The starting design is a nanobody (VHH) set against a largely helical surface of a DUF3253 domain-containing protein from Paracoccus. Every structure and outcome described here is computed, and none comes from an experiment.

Target sequence: MPALLEDPARCRHAQPSRHLRALRRGPGVNDDDLRGAILARVAGLRAGTSLCPSQVARDLAEDWRPLMTPLRRVALEMAGQGRIAVTQKGRPAGPDPRGPIRLGRV

Starting nanobody: QVQLQESGGGLVQPGGSLRLSCIASGRTSSLSIMGWFRQVPGKERTFVSGISLKRDFIYYVNSVKGRFTISRDRAKNTVYLQMNSLKPEDTAVYYCAAISPSSGEVYWGQGTQVTVSS

This is the structural model for those sequences.
């Protein structure tokens, strides 16, 4: 049933396409919400498996693409703290990676 | 240190409803997220829904949005998953999970079977 989920092997690196207009009247998605969403998804992974950050963003909003930039930043911060793994092509990502990343357990 | 006990699973027909419950006990003050995962035999455990215990911020996987609702009762340290419009593909063992974000520890219940069959 992968129709609405991105293929993890072909993780798409999304650019924000628009502002979070759906959130202008209520509380926005903050960094703690992003951390929580990342931890929730990573918690179910087996060792050595990974997921695309867009899967996390989709858990948070229908219009998920604007969340990709802050989500990437928060994921890299968490990886620097040793709380999650961030990889590219199966290898640990550096502190400022270019291109698609994957999220995993430490 | 933290124990989780699920209940509410069962057999229902397609289109039916179930409500799962998960009670947390032990050292629950360090928990910040509780949620639900599900597993089909031979496949990995997958995320369904979660709730931030501090902000009550709610997370859903796309396949359950509009059909499942997560909620909690703070006084009883209990998290619920109301499952409506159930489909055969929802058949799985459902696990409650609790996450301590500072330590990264994840606590799991023993699971409750949900079977949706025509």
């Amino acid at each position: 049933m992968p129709a609405l989920l991105e293929d993890p092997a072909r993780c798409r690196h999304a650019q924000p396409s628009r502002h979070l207009r759906a959130l202008r009247r209520g509380p926005g998605v903050n960094d703690d919400d992003l951390r929580g969403a990342i931890l929730a998804r990573v918690a179910g992974l087996r060792a050595g498996t990974s997921l695309c950050p867009s899967q996390v963003a989709r858990d948070l909003a229908e219009d998920w693409r604007p969340l990709m930039t802050p989500l990437r930043r928060v994921a890299l911060e968490m990886a620097g703290q040793g709380r999650i793994a961030v990889t590219q092509k199966g290898r640990p990502a550096g502190p400022d990676p270019r291109g698609p990343i994957r999220l995993g357990r430490v | 240190q933290v124990q989780l006990q699920e209940s509410g699973g069962g057999l229902v027909q397609p289109g039916g409803s179930l409500r799962l419950s998960c009670i947390a006990s032990g050292r629950t003050s360090s928990l910040s997220i509780m949620g639900w995962f599900r597993q089909v035999p031979g496949k990995e455990r997958t995320f369904v829904s979660g709730i931030s215990l501090k902000r009550d911020f709610i997370y859903y996987v796309n396949s359950v949005k509009g059909r499942f609702t997560i909620s909690r009762d703070r006084a009883k340290n209990t998290v619920y998953l109301q499952m409506n419009s159930l489909k055969p593909e929802d058949t799985a063992v459902y696990y409650c999970a609790a996450i301590s974000p500072s330590s990264g520890e994840v606590y799991w219940g023993q699971g409750t079977q949900v079977t949706v069959s025509s």

Residues are numbered sequentially along each chain, not by an antibody scheme. The nanobody's CDR1 and CDR3 loops place Ile33, Ile99 and Val106 along a target helix bearing Gly36, Leu39, Ala40 and Ala43. In CDR2, Arg55 forms a salt bridge with target Asp33, while Phe57 and Tyr59 meet target Leu60. The framework also takes part: Phe37 and Phe47 rest on the helix, and Tyr60 makes a backbone-to-backbone hydrogen bond with target Asp59. Each candidate is compared with the working design, the best so far, which is initially this nanobody.

## Candidate 1: Tyr59Phe

Binder Tyr59 touches target Ala37 and Leu60 and hydrogen-bonds to the backbone of target Asp33. Replacing it with phenylalanine leaves predicted affinity about the same, so tyrosine stays. The ring keeps its nonpolar contacts without the hydrogen bond, suggesting that the hydroxyl adds little.

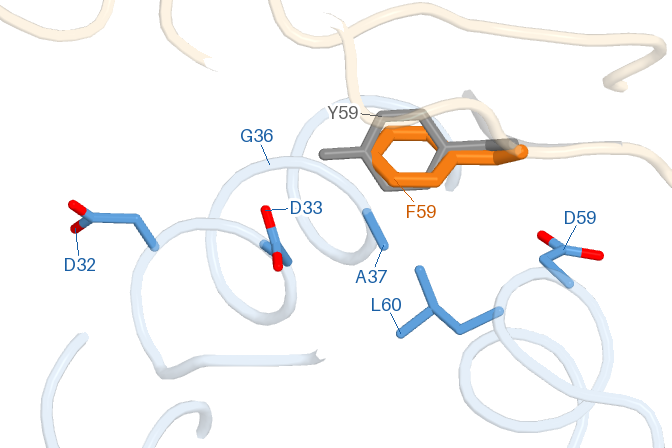
Tyr59Phe, with the old side chain in gray, the new one in orange, and target residues, including Asp33, Ala37 and Leu60, in blue. Dashes in these pictures mark polar contacts in a single prediction; the text follows the consensus of the predictions, so the two can differ.

## Candidate 2: Ser52Met

Methionine replaces CDR2's Ser52, which has no consistent target contact. Binding is expected to change little, and the replacement is set aside. Met52 reaches target Asp33, Gly36 and Ala37, but binder Arg55 stops packing against that aspartate, so gain and loss may cancel.

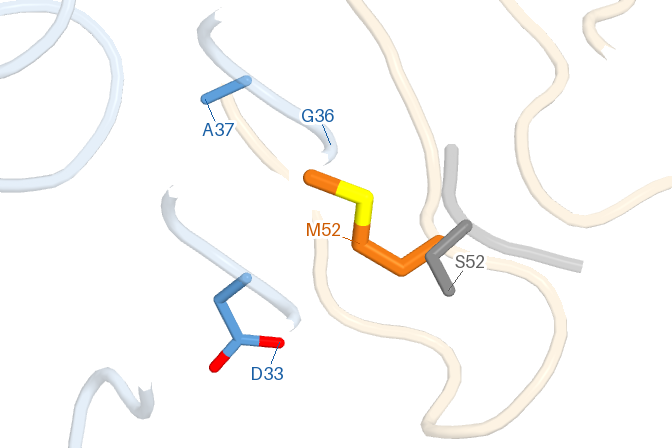
Ser52Met beside target Asp33, Gly36 and Ala37.

## Candidate 3: Phe57Leu, Tyr59Leu, Pro101Asp

Leucines replace Phe57 and Tyr59, which together cover target Val29, Asp33, Ala37 and Leu60. Aspartate replaces CDR3's Pro101, whose backbone bonds to target Arg83. Predicted affinity holds level, and the working design stands. Leu57 loses target Val29, Leu59 trades its hydrogen bond for contact with target Asp59, and Asp101 keeps the backbone bond. The individual effects cannot be separated.

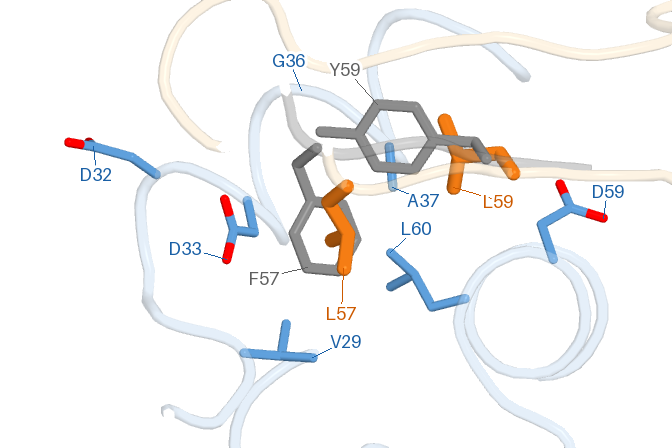
Phe57Leu and Tyr59Leu near target Val29, Asp33, Ala37 and Leu60.

## Candidate 4: Pro101Ile

Binder Pro101, linked to target Arg83 only through its backbone, becomes isoleucine. This is predicted to strengthen binding and joins the working design. Ile101 keeps the bond and adds contact with target Asp32, Arg35 and Gly36, while binder Ser102 gains its own backbone bond to that same Arg83. Although some framework packing is lost, the branched side chain probably helps by covering the helix where glycine leaves it exposed.

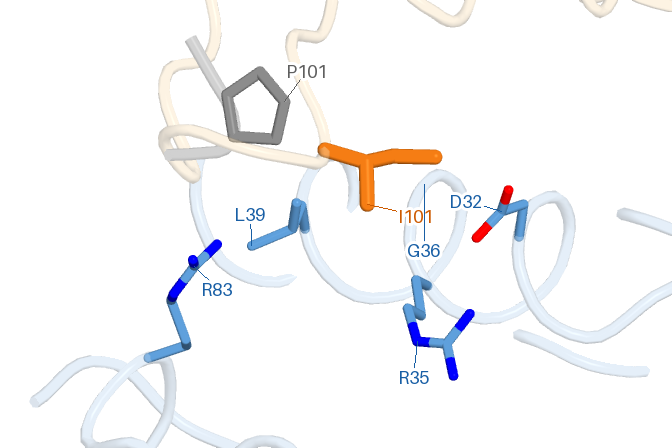
Pro101Ile with target Asp32, Arg35, Gly36 and Arg83.

## Candidate 5: Ile33Arg

Arginine takes the place of CDR1's Ile33, which lies against target Gly36. The replacement is expected to reduce affinity and is dropped. Arg33 touches the same glycine but forms no salt bridge, so it may pay for partly burying a charge without compensation.

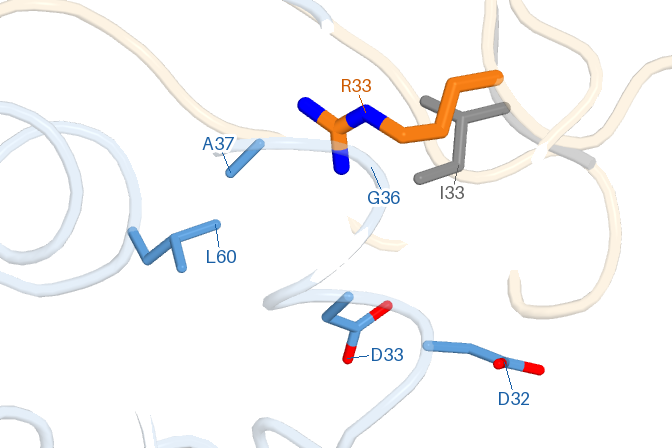
Ile33Arg near target Asp32, Asp33 and Gly36.

## Candidate 6: Phe57Lys, Tyr59Ile, Ile99Ser

In the working design, Phe57 touches target Gly28 and Val29, Tyr59 meets target Asp33 and Leu60, and Ile99 covers target Gly36, Leu39 and Ala40. Changing them to lysine, isoleucine and serine is predicted to weaken binding, so none is kept. Lys57 contacts target Asp33, Ile59 shifts to target Ala37 and Asp59, and Ser99 finds no stable partner. Lost hydrophobic coverage is a plausible shared cause.

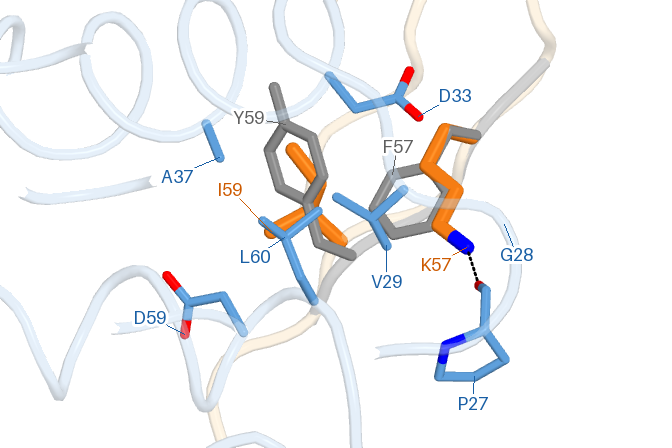
Phe57Lys and Tyr59Ile near target Val29, Asp33, Ala37 and Asp59, with the old binder laid onto the new pose.

## Candidate 7: Ser52Met

With Ile101 in place, binder Ser52 just grazes target Asp33 and is again changed to methionine. This time the replacement is expected to enhance affinity, and it is carried forward. Met52 lies on target Asp33, Gly36 and Ala37, and framework Glu44 gains a hydrogen bond to target Thr49. Unlike in candidate 2, binder Arg55 loses no contact, which may be why the same replacement fares differently in this background.

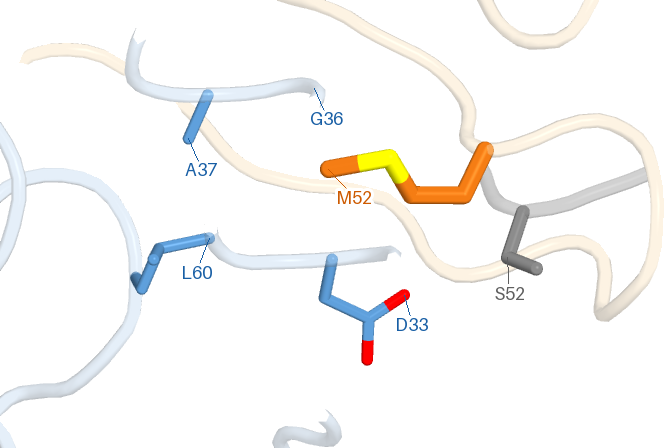
Ser52Met with target Asp33, Gly36, Ala37 and Leu60.

## Candidate 8: Ser103Thr

CDR3's Ser103, which only brushes target Arg83, becomes threonine. No appreciable shift in affinity is predicted, so serine remains. The contact stays marginal, and the added methyl group apparently has nothing to rest on.

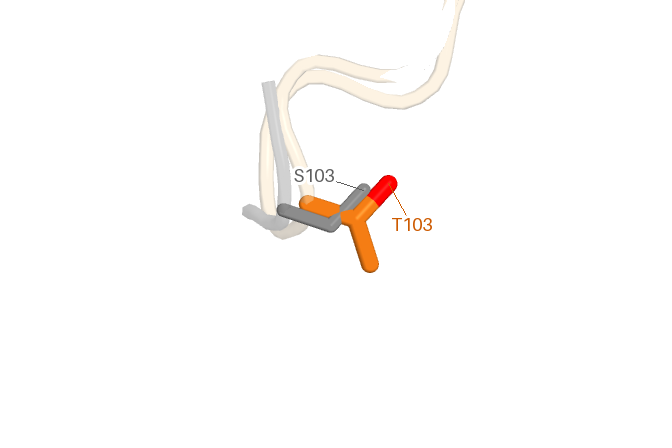
Ser103Thr, with no target residue close enough to draw.

## Candidate 9: Lys54Arg

Arginine replaces Lys54, a CDR2 residue without a lasting target contact. Predicted binding is much as before, and lysine is retained. Arg54 skims target Asp32, while binder Met52 loses target Ala37. Opposite charges in such loose contact seem to offer little.

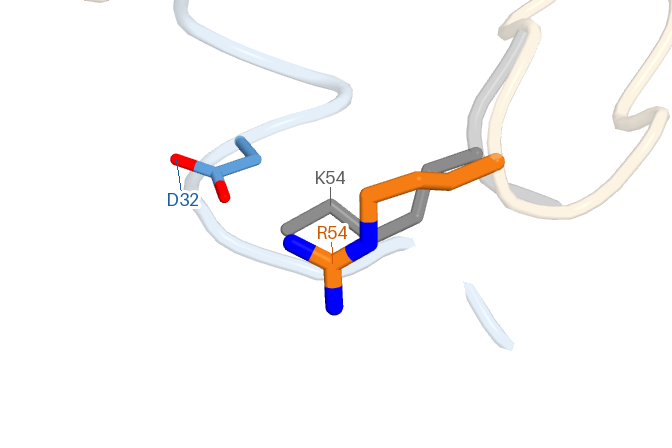
Lys54Arg near target Asp32.

## Candidate 10: Ile33Val, Tyr59Met, Ile99Leu

Binder Ile33 sits on target Gly36, Tyr59 on target Ala37, Asp59 and Leu60, and Ile99 on target Leu39 and Ala40. They become valine, methionine and leucine. Together these are predicted to strengthen binding, and all enter the working design.

The new residues keep the same partners, except that Met59 gives up target Asp59. Elsewhere, binder Met52, Arg55 and Phe57 pick up target Asp32, Asn30 and Asp33 respectively, while some other contacts lapse. A subtly better fit may be responsible, but no single replacement can take the credit.

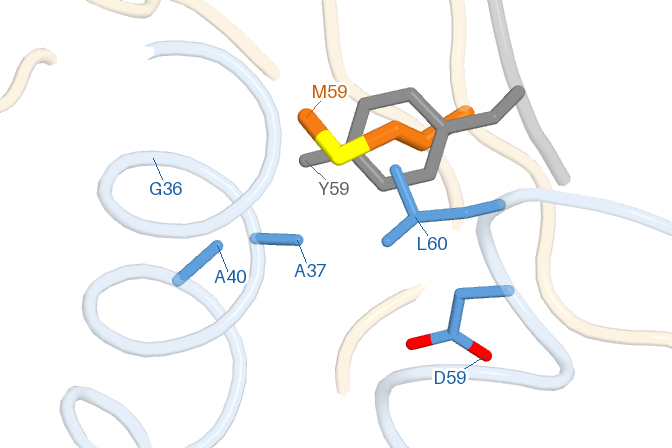
Tyr59Met near target Ala37, Asp59 and Leu60.

## Candidate 11: Met59Tyr

Binder Met59, touching target Ala37 and Leu60, reverts to tyrosine. Affinity is expected to stay about level, so methionine remains. Tyr59 regains target Asp59 as binder Arg55 loses target Asn30. The tie suggests that methionine was not the main source of the previous gain.

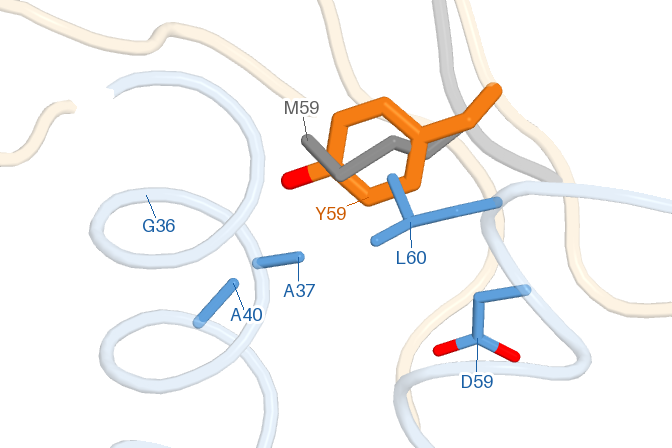
Met59Tyr beside target Ala37, Asp59 and Leu60.

## Candidate 12: Ile101Trp

Tryptophan replaces binder Ile101, which rests on target Arg35 and Gly36. The prediction is weaker binding, and isoleucine stays. Trp101 touches target Arg35 and bonds through its backbone to target Arg83, but leaves the glycine, and binder Met52 loses target Asp32. The broad indole ring is probably too bulky to sit closely against the helix.

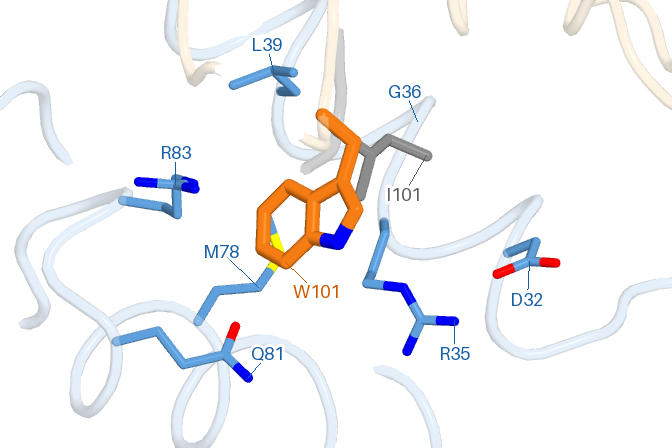
Ile101Trp among target Asp32, Arg35, Gly36 and Arg83.

## Candidate 13: Ser103Thr

Threonine is tried in the updated working design, where Ser103 still makes glancing contact with target Arg83. Again predicted affinity scarcely moves, and the replacement is not kept. Thr103 is just as peripheral as serine.

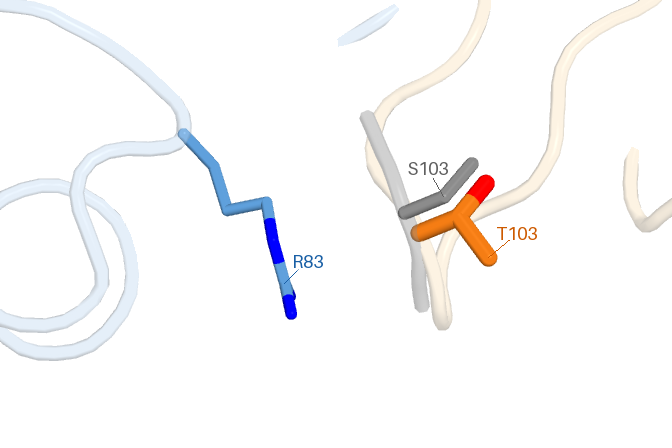
Ser103Thr near target Arg83.

## Candidate 14: Leu99Asp, Ser102Thr, Val106Ile

In CDR3, Leu99 covers target Leu39 and Ala40, the Ser102 backbone bonds to target Arg83, and Val106 meets target Ala43. Substituting aspartate, threonine and isoleucine is expected to reduce affinity sharply, and the set is discarded. The nanobody can no longer be placed reliably, so its new contacts are unknown. A carboxylate facing a nonpolar patch is the likeliest problem, though it is not tested alone.

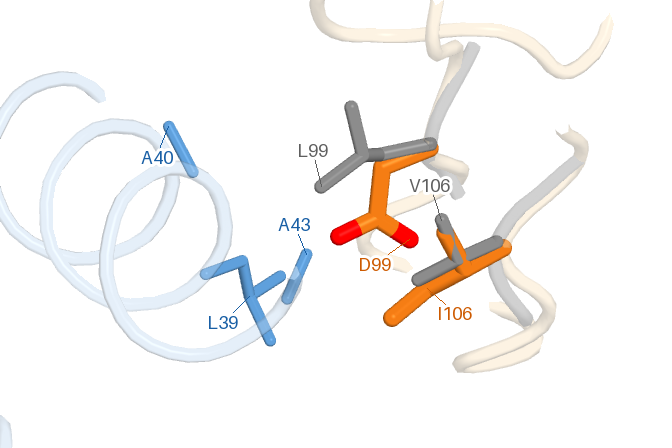
Leu99Asp and Val106Ile with target Leu39, Ala40 and Ala43.

## Candidate 15: Met52Lys, Arg55Phe, Ser103Trp

Binder Met52 contacts target Asp32 and Asp33. Binder Arg55 forms the salt bridge to that same Asp33, touches target Asn30 and bonds to the backbone of target Gly28, while binder Ser103 grazes target Arg83. With lysine, phenylalanine and tryptophan in their places, binding is predicted to weaken greatly, and the working design stands. The modelled arrangement is too uncertain to read contacts from. Removing both the salt bridge and the methionine packing could explain the result, but tryptophan may contribute too.

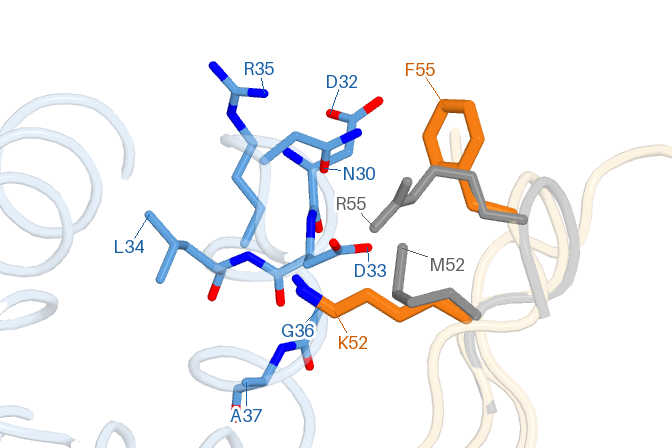
Met52Lys and Arg55Phe, laid onto the earlier design's pose, near target Asn30, Asp32 and Asp33.

## Candidate 16: Ser29Phe

CDR1's Ser29, which has no regular partner on the target, becomes phenylalanine. The expected effect on affinity is negligible, so serine stays. Phe29 finds no partner either, presumably because it lies outside the interface.

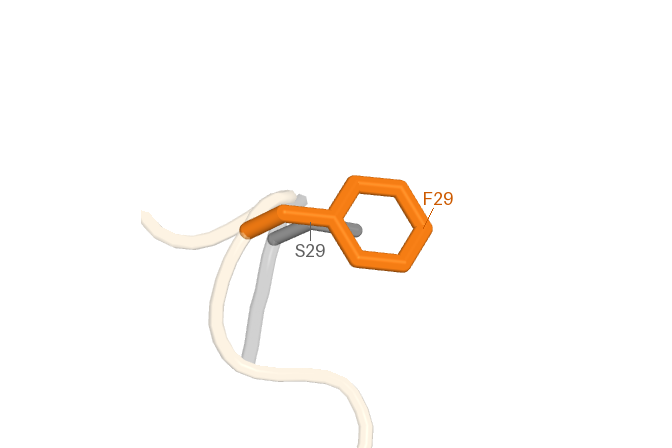
Ser29Phe, with no target residue near enough to show.

## Candidate 17: Met59Phe

Phenylalanine replaces binder Met59, which lies against target Ala37 and Leu60. The change is expected to enhance affinity and is adopted. Phe59 keeps those contacts and adds target Asp59, while framework Phe47 gains target Arg41. A rigid, nonpolar ring may suit this spot. However, tyrosine reaches the same residues without a gain in candidate 11, and the two rings tie in candidate 1, so contacts alone do not explain the result.

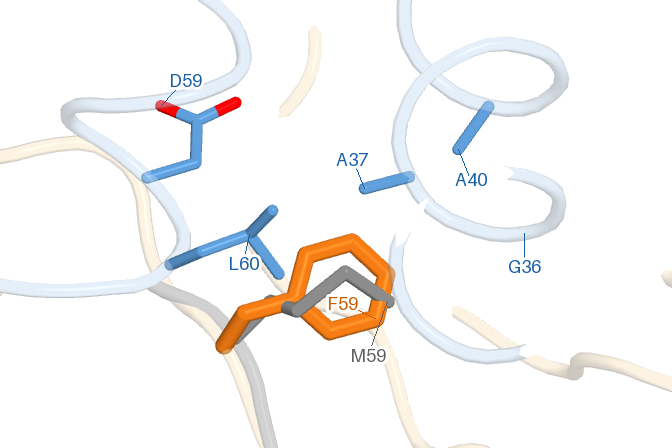
Met59Phe with target Ala37, Asp59 and Leu60.

## Candidate 18: Phe59Val, Ser102Tyr, Val106Phe

Binder Phe59 spans target Ala37, Asp59 and Leu60, Ser102 bonds to target Arg83, and Val106 touches target Ala43. Replacing them with valine, tyrosine and phenylalanine is predicted to weaken binding substantially, and none is retained. Tyr102 and Phe106 preserve the old contacts, but Val59 reaches only target Asp59, and binder Tyr60 loses its backbone bond to that residue. This points toward the shortened side chain at position 59 without isolating it.

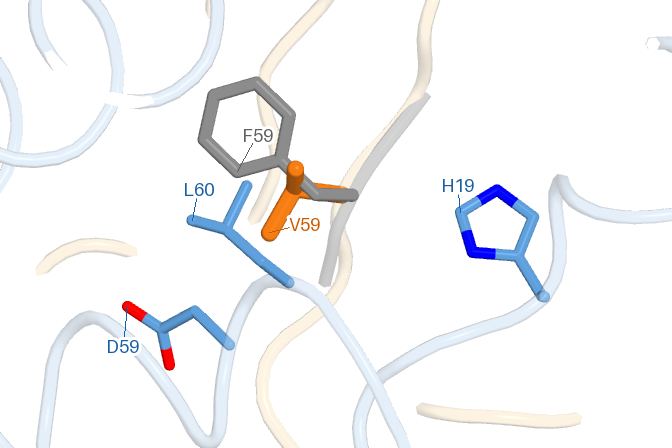
Phe59Val near target His19, Asp59 and Leu60, with the old binder laid onto the new pose.

## Candidate 19: Phe59Leu, Leu99Pro, Ile101Leu

Leucine replaces both Phe59, on target Ala37, Asp59 and Leu60, and Ile101, on target Arg35 and Gly36. Proline replaces Leu99, on target Leu39 and Ala40. A large reduction in affinity is expected, so the candidate is dropped.

Leu59 keeps its partners, but Pro99 exchanges target Ala40 for Ala43, and Leu101 exchanges target Gly36 for Leu39. Framework Glu44 loses its hydrogen bonds to target Arg46 and Thr49. Proline may distort CDR3 and shift the nanobody, although the leucines could share the blame.

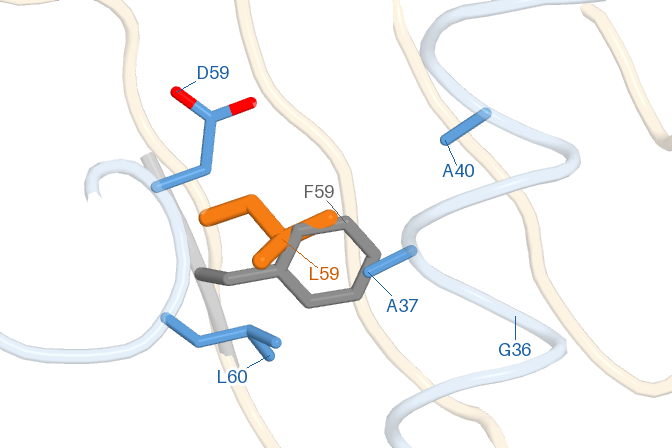
Phe59Leu beside target Ala37, Asp59 and Leu60.

## The final design and what the target favors

The best design overall is candidate 17: QVQLQESGGGLVQPGGSLRLSCIASGRTSSLSVMGWFRQVPGKERTFVSGIMLKRDFIFYVNSVKGRFTISRDRAKNTVYLQMNSLKPEDTAVYYCAALSISSGEVYWGQGTQVTVSS

It carries Ile33Val, Ser52Met, Tyr59Phe, Ile99Leu and Pro101Ile. Its interface is modelled with confidence, and it is predicted to bind far more strongly than the starting nanobody.

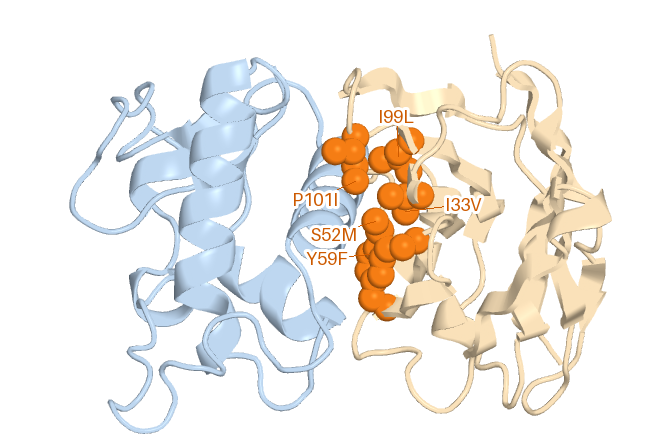
The whole final complex, with the target in pale blue, the binder in pale orange and the side chains that differ from the start as orange spheres.

The predictions favor nonpolar side chains of moderate size along the target helix from Asp32 to Ala43. That means methionine at binder position 52 and isoleucine at 101, each supported by a single replacement, together with aliphatic residues at 33, 99 and 106. Binder position 59 does best with phenylalanine against target Ala37 and Leu60 in the final background, though tyrosine and methionine are tolerated.

Around this core, the favored design keeps Phe37, Phe47 and Phe57 in contact with the target. It also retains polar links from binder Arg55 to target Asp33, from binder Glu44 to target Arg46 and Thr49, and from the backbones of binder Tyr60 and Ser102 to target Asp59 and Arg83 respectively. The single replacements tried at peripheral binder positions 29, 54 and 103 make little predicted difference.

The predictions disfavor arginine at binder position 33 and tryptophan at 101. Less certainly, since the evidence comes from combined replacements, they also argue against a polar residue or proline at 99, a side chain as short as valine at 59, and giving up Met52 and Arg55 together.